# Nanobody mutations against a Tat pathway signal sequence domain protein

Target, the Tat pathway signal sequence domain protein (possibly one domain of it): MRKSRLALSGAAAAGAIAISGLAAAPMASASAAASVTGSYAYYNSSTNVLTSRDTRVDGVSSVAQLRYVSNGTTYIATLTNSQGSGEQAQAQSSGLRGSVYVRACLNNRSAGTGVYGCSGWVATAA

Starting nanobody, numbered sequentially along the chain: QVQLQESGGGLVQAGGSLRLSCAVSGITSIPDFVYWYRQAPGKQRELVAIISSSGTTDYADSAKGRFTISRDNTKNTVYLQMDNLKPEDTAVYYCNALLRGNDYWGQGTQVTVSS

The two are predicted to dock like this:
């Protein structure tokens, strides 16, 4: 199992500071999973580990994203799994506080698609 | 403690069939995914089949049409039915369960297909 540190994305979603439009889900003290066909994402709020696992035999990379707020700015951290069909990648976050959200996406790296096909955001906790 | 135990391997003649079982114990919910892998001597481990908690399946090309992955949620057991076996299917077969971001491995079961 390979871990890397979770890099902050430079693509700030500053307009998302008004997260009041999200459903008033209970503050999740628990870990959360999200998925789409071919991609499973899981955030463990006890260990702060984000997992991206490939769940199809199709050569398309799984992606996990973690959305959080730091100093009033919304960030999206992206973990792209380059390990192959059935494999997973993990990264550990640090310093996150408050509500966080996880989602699963895809990236067909050989076709150069970038991140696509994302699930909805699932609430979890730092 | 989550544990996986494979069984059902053995020696079989080419053209024959085997059913492998992967019993998952120590859990309170079914795994999100269960995978079968195999590793032949001198080769890298390869993915054979995947089944999700909802029953959705996928197969490597080497397994399509001959192997079927299935599950029995009442027994927390996942099966790999292997039909029309060929000598190149000889390998140790491993199950792997993904549960809440953690993966768990069994110890493997030997399948030997004689010509």
């Amino acid at each position: 199992m390979r871990k890397s540190r979770l890099a902050l994305s430079g693509a700030a979603a500053a307009g998302a500071i008004a997260i009041s439009g999200l459903a008033a889900a209970p503050m999740a003290s628990a870990s959360a999973a999200a998925s789409v066909t071919g991609s499973y994402a899981y955030y463990n709020s006890s260990t702060n580990v984000l997992t991206s696992r490939d769940t199809r035999v199709d050569g398309v990379s799984s992606v996990a994203q973690l959305r959080y707020v730091s100093n009033g700015t919304t960030y999206i951290a992206t973990l792209t799994n380059s390990q192959g069909s059935g494999e997973q990648a993990q990264a550990q976050s640090s310093g996150l506080r408050g509500s966080v959200y996880v989602r699963a996406c895809l990236n067909n790296r050989s076709a150069g698609t970038g991140v696509y096909g994302c699930s909805g955001w699932v609430a979890t906790a730092a | 403690q989550v544990q996986l135990q494979e069984s059902g391997g053995g020696l079989v003649q080419a053209g024959g069939s085997l059913r492998l079982s992967c019993a998952v114990s120590g859990i309170t919910s079914i795994p999100d995914f269960v995978y079968w892998y195999r590793q032949a001597p001198g080769k890298q481990r390869e993915l054979v089949a995947i089944i999700s908690s909802s029953g959705t399946t996928d197969y490597a090309d080497s397994a399509k049409g001959r192997f079927t992955i299935s599950r029995d949620n009442t027994k927390n057991t996942v099966y790999l039915q292997m039909d029309n076996l060929k000598p190149e299917d000889t390998a140790v077969y491993y199950c792997n369960a993904l549960l809440r971001g953690n993966d768990y491995w069994g110890q493997g079961t030997q399948v030997t297909v004689s010509s």

All structures and binding changes here were predicted by computation rather than measured.

## 1. D32Y/Y35W/D103N

D32Y/Y35W/D103N was a much poorer predicted binder than the starting nanobody. In CDR1, D32 had hydrogen-bonded to target Y40, while Y35 had lain against target R53 and G86 and hydrogen-bonded to R53 and the D54 backbone. D103 in CDR3 had only grazed the target. The candidate could not be placed reliably. Losing the tyrosine hydroxyl may have hurt, but no single mutation could be blamed.

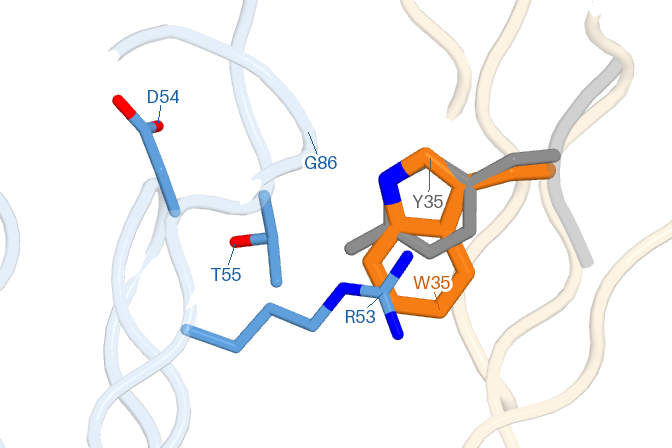
Y35W near target R53, D54, T55 and G86, with the old side chain gray, the new one orange and target residues blue. Here and below, any dashes link polar atoms that lie close in one sampled model; a bond that most other predictions lack is treated as absent in the text.

## 2. N102T

The CDR3 mutation N102T gave a poorer predicted binder. N102 had made no consistent contact with the target, and the threonine variant's position was uncertain, so contacts did not explain the drop.

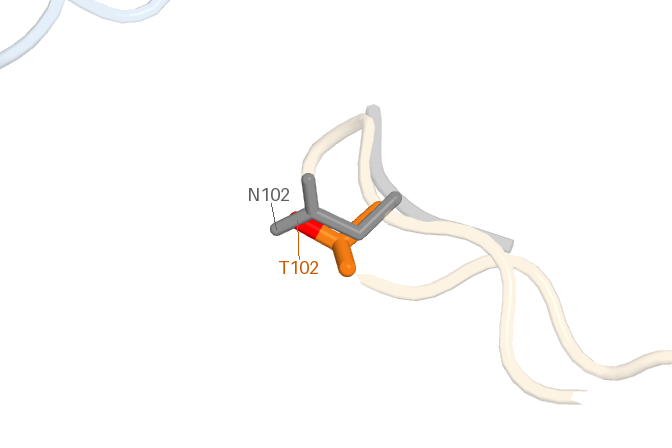
N102T, with no target residue close enough to be drawn.

## 3. I50V

With I50V in CDR2, the nanobody was a far poorer predicted binder. I50 had rested against the target loop residues T55, R56 and V57. No dependable pose emerged with valine, which is one carbon shorter and perhaps left that space underfilled.

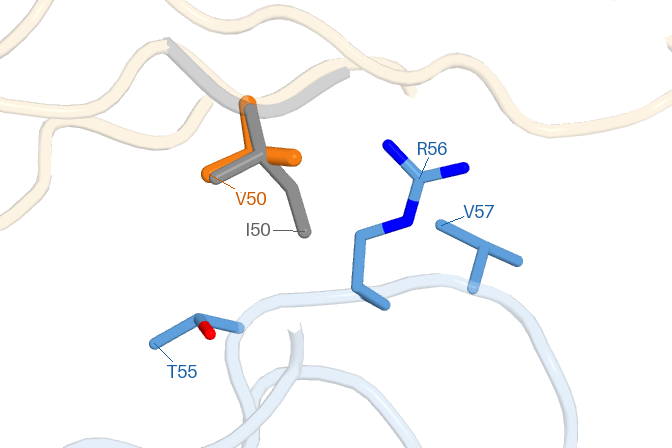
I50V laid onto the earlier design's pose, beside target T55, R56 and V57.

## 4. Y35V/D58I/G101S

Y35V/D58I/G101S produced a much poorer predicted binder. Valine could not supply Y35's hydrogen bonds, nor could isoleucine keep the salt bridge from CDR2's D58 to target R56. In CDR3, G101 had bonded through its backbone to target Y40 and Q90. The new arrangement was uncertain, and the three effects could not be separated.

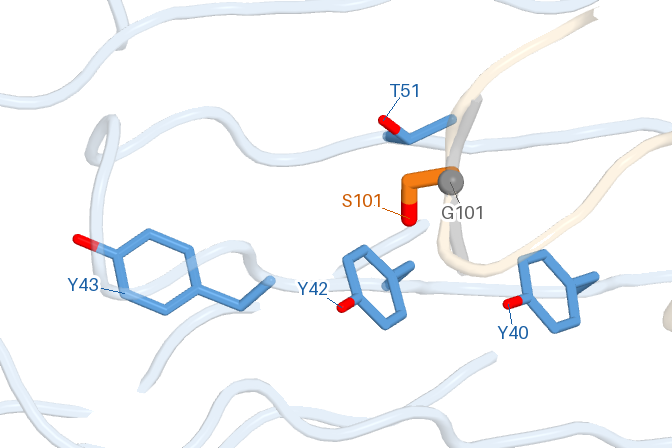
G101S laid onto the earlier design's pose, near target Y40, Y42, Y43 and T51.

## 5. D103S

D103S, in CDR3, was a better predicted binder and became the best design so far. Aspartate and serine both only brushed target R53 and Q88, so contacts did not account for the gain. A small neutral residue may have been easier to accommodate at this edge, despite the positive charge nearby.

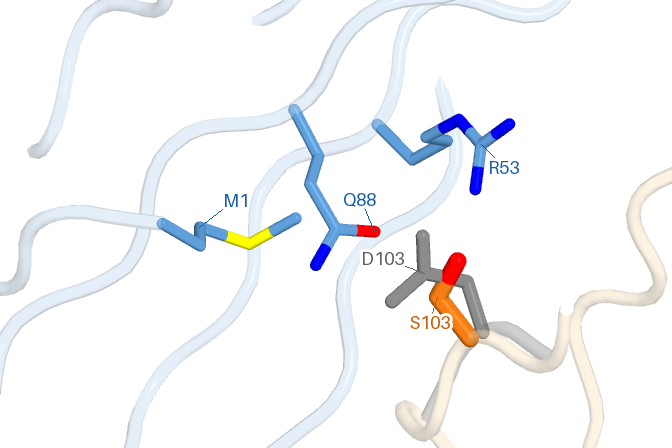
D103S near target M1, R53 and Q88.

## 6. N96E

Adding N96E in CDR3 made a far poorer predicted binder than the best design so far. The asparagine's hydrogen bond to target R53 became a salt bridge, while framework R45 lost its own salt bridge to target E87. The longer, charged side chain may have shifted the fit, costing more than the new pairing returned.

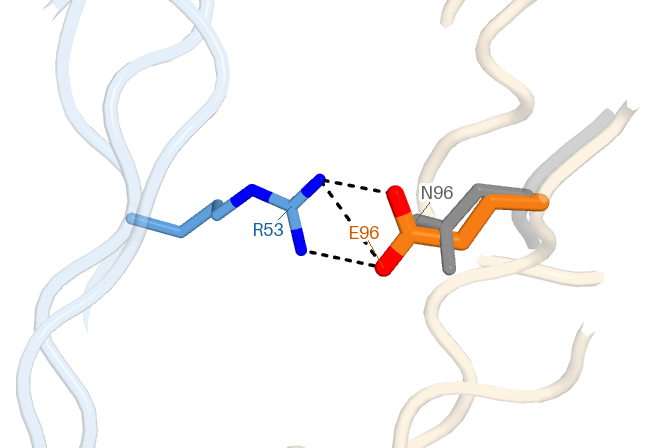
N96E beside target R53.

## 7. T57Y/Y59L/L98F

The candidate T57Y/Y59L/L98F was a better predicted binder, and all three mutations were carried forward alongside D103S. In CDR3, L98 had lain against target Y40 and R53, and phenylalanine extended that contact to T51 and Q88. In CDR2, position 57 gave up a backbone hydrogen bond to target R56, and position 59 stayed in marginal contact with target V57.

Hydrogen bonds from framework Y37 to target R53 and from the binder's G101 backbone to target Y40 also disappeared. Broader coverage by the ring was a plausible source of the gain, though this candidate did not isolate it.

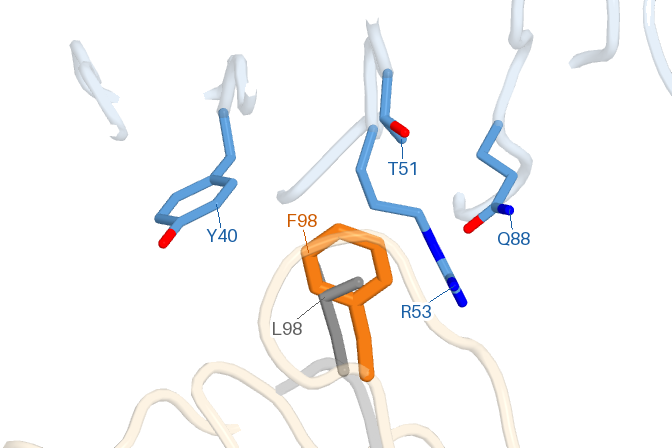
L98F among target Y40, T51, R53 and Q88.

## 8. F98V

F98V was a much poorer predicted binder than the best design so far. Valine still met target Y40 and R53 but no longer reached T51 or Q88. This suggested that a large, flat side chain suited this stretch of the target's strands.

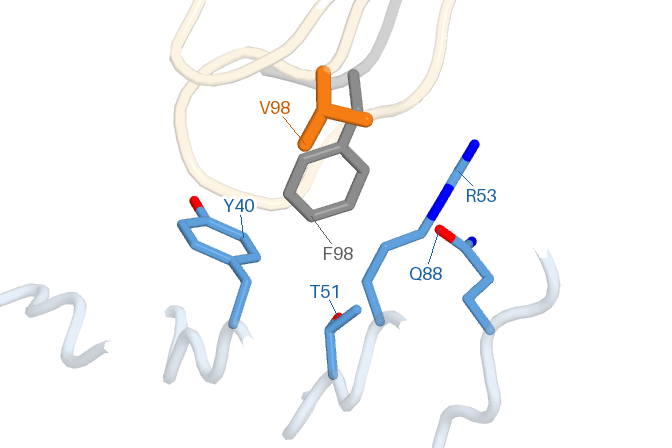
F98V with target Y40, T51, R53 and Q88.

## 9. G101L

Introducing G101L in CDR3 yielded a far poorer predicted binder. The glycine backbone had hydrogen-bonded to target Q90, and the leucine variant had no trustworthy placement. A side chain here may have hindered the loop's close approach or the backbone shape that glycine allows.

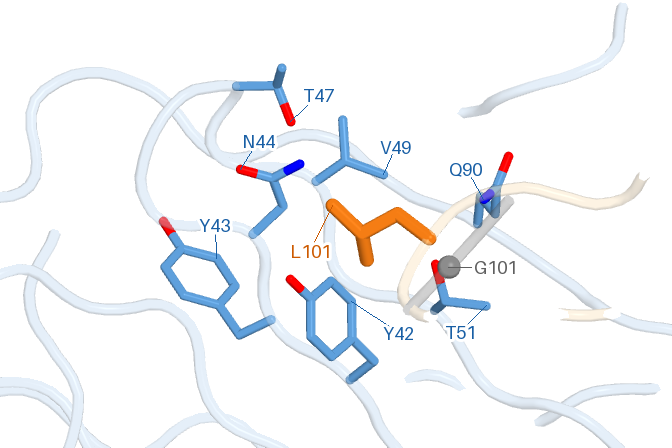
G101L laid onto the earlier design's pose, near target residues including Y42, N44, T51 and Q90.

## 10. L59G

L59G in CDR2 left the nanobody a much poorer predicted binder. L59 had only skimmed target V57, too little to explain the drop, and the variant's pose was unresolved. Glycine may have loosened the backbone next to the binder's D58, which tyrosine or leucine had kept steady.

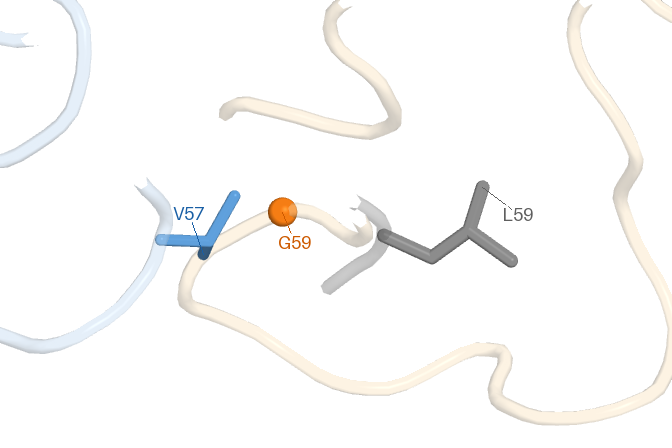
L59G laid onto the earlier design's pose, near target V57.

## 11. F33W

The CDR1 candidate F33W was a far poorer predicted binder. Phenylalanine had touched both Y40 and T55 of the target, whereas tryptophan kept only T55. The larger ring apparently could not settle into the same position.

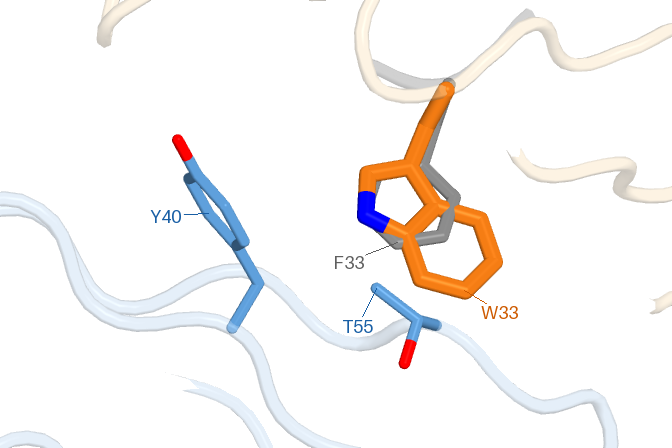
F33W beside target Y40 and T55.

## 12. R100G

A much poorer predicted binder resulted from R100G in CDR3. R100 had lain against target Y42, whose aromatic ring suits arginine's long chain and flat, charged tip. The variant could not be positioned with confidence, possibly because glycine removed that contact and made the loop more flexible.

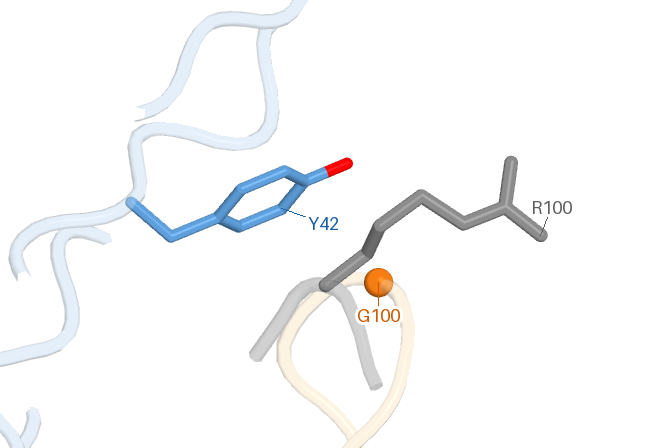
R100G beside target Y42.

## 13. F98P

F98P turned out to be a far poorer predicted binder. The phenylalanine had covered target Y40, T51, R53 and Q88, and no reliable complex was obtained with proline. Proline probably lacked the reach and may also have distorted the CDR3 backbone.

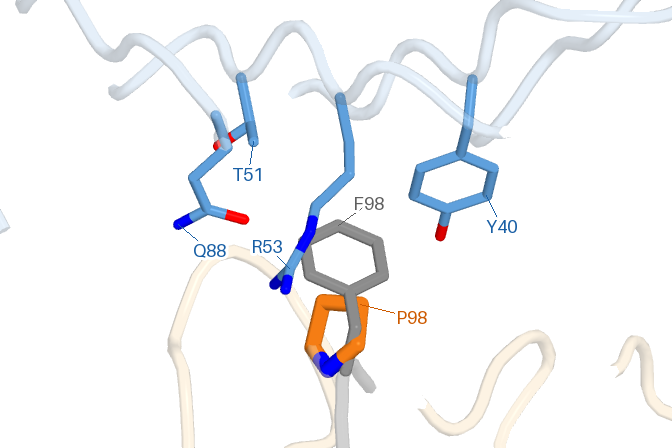
F98P near target Y40, T51, R53 and Q88.

## 14. D58G

With D58G, the candidate was a much poorer predicted binder. This CDR2 aspartate had nestled against target R56 and V57, forming a salt bridge to the former and a hydrogen bond to the latter's backbone. Glycine had no side chain for either bond, a likely reason that its pose was uncertain.

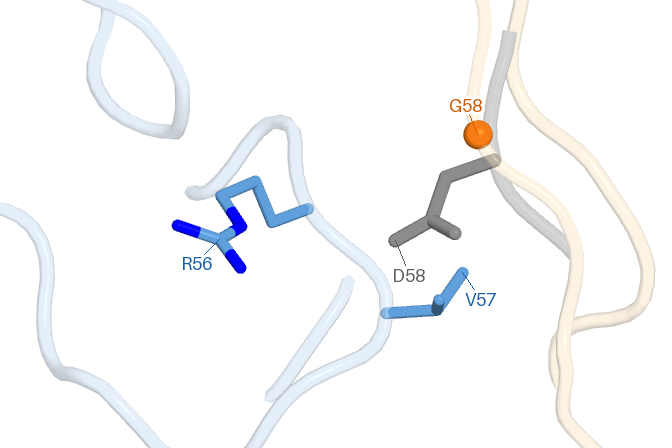
D58G beside target R56 and V57.

## 15. F98R

F98R made the nanobody a far poorer predicted binder. Its placement was unclear, but arginine would have put a positive charge where the ring had met target R53. Together with valine and proline, it suggested that this site needed uncharged bulk.

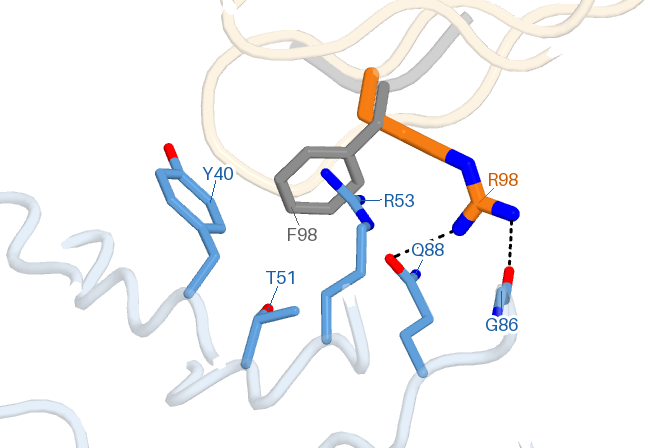
F98R near target Y40, T51, R53, G86 and Q88.

## 16. D32T

The CDR1 mutation D32T gave a better predicted binder and was kept in the best design so far. Threonine stayed against target Y40 without the aspartate's hydrogen bond, so that bond appeared dispensable. A compact neutral residue may have cost less to shield from water beside the ring.

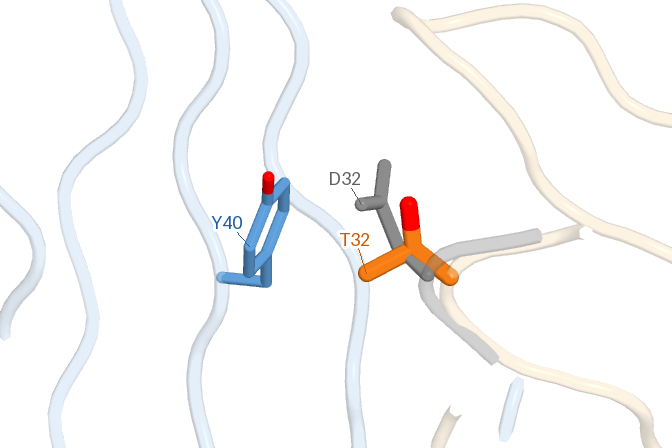
D32T beside target Y40.

## 17. D58Y

D58Y was a much poorer predicted binder than the best design so far, and its pose was undetermined. Tyrosine offered bulk and a hydroxyl but no charge to pair with target R56. As with glycine, the likely cause was loss of the short carboxylate that had gripped the target's R56 and V57.

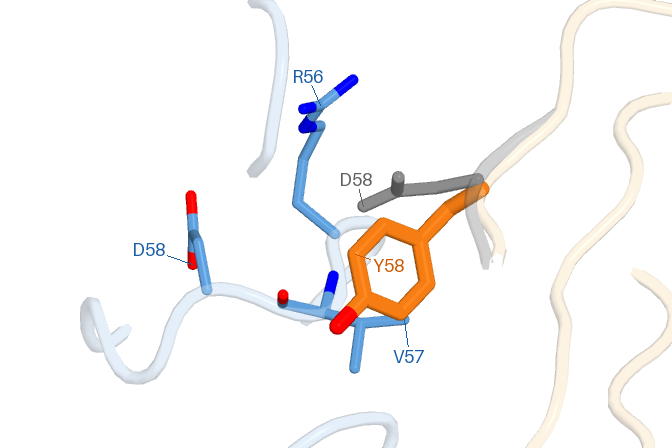
D58Y laid onto the earlier design's pose, near the target's R56, V57 and D58.

## 18. G101D

Making G101D produced a far poorer predicted binder. The glycine backbone had hydrogen-bonded to target Q88 and Q90. Aspartate kept the Q90 bond, lost the one to Q88, leaned against target Y42 and T51, and hydrogen-bonded to target N44. The added contacts did not compensate, consistent with a loop that fitted best with no side chain here.

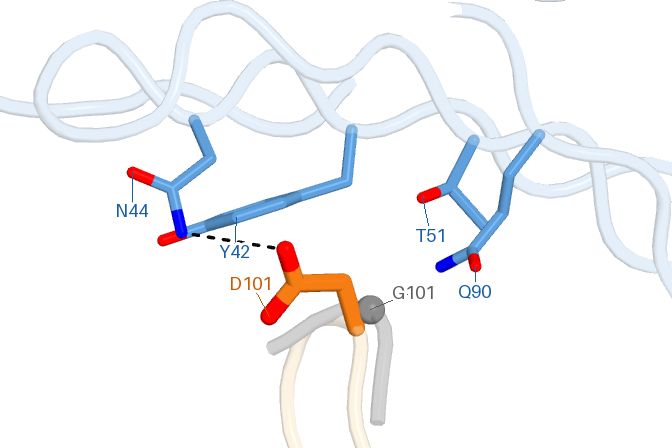
G101D with target Y42, N44, T51 and Q90.

## The best design

Candidate 16, carrying D32T/T57Y/Y59L/L98F/D103S, was the best overall and a much better predicted binder than the start, with a confidently modelled interface.

Final nanobody: QVQLQESGGGLVQAGGSLRLSCAVSGITSIPTFVYWYRQAPGKQRELVAIISSSGTYDLADSAKGRFTISRDNTKNTVYLQMDNLKPEDTAVYYCNAFLRGNSYWGQGTQVTVSS

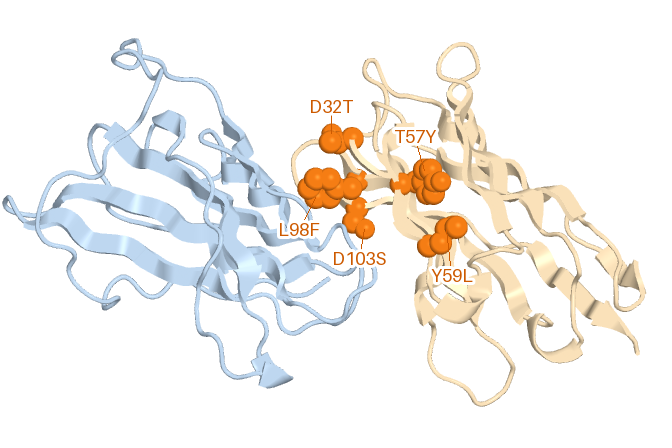
The whole final complex, with the target pale blue, the binder pale orange and side chains that differ from the start as orange spheres.

## What this target wants from a binder

On the target's strands, the predictions favored an uncharged aromatic ring at binder position 98, spanning target Y40, T51, R53 and Q88. Target R53 also formed hydrogen bonds with binder Y35 and neutral N96, although Y35 was never changed alone. Target Y40 suited a small neutral threonine at binder position 32 and phenylalanine at 33. In CDR3, the preferred residues were arginine at 100 against target Y42, and glycine at 101 with its backbone bonded to target Q88 and Q90.

On the target's loops, the predictions favored binder I50 against T55, R56 and V57, and the carboxylate of binder D58 paired with R56. Framework Y37 bonded to the target's G86 backbone and framework L47 met target V57 and S85, but neither was varied. At the edge, serine was preferred to aspartate at binder position 103.

The predictions argued against shrinking binder positions 50, 98 or 100, enlarging 33 or 101, replacing D58, or adding charge at 96 or 98. Glycine at 59 and threonine at 102 were also disfavored, even though those positions made little or no contact with the target.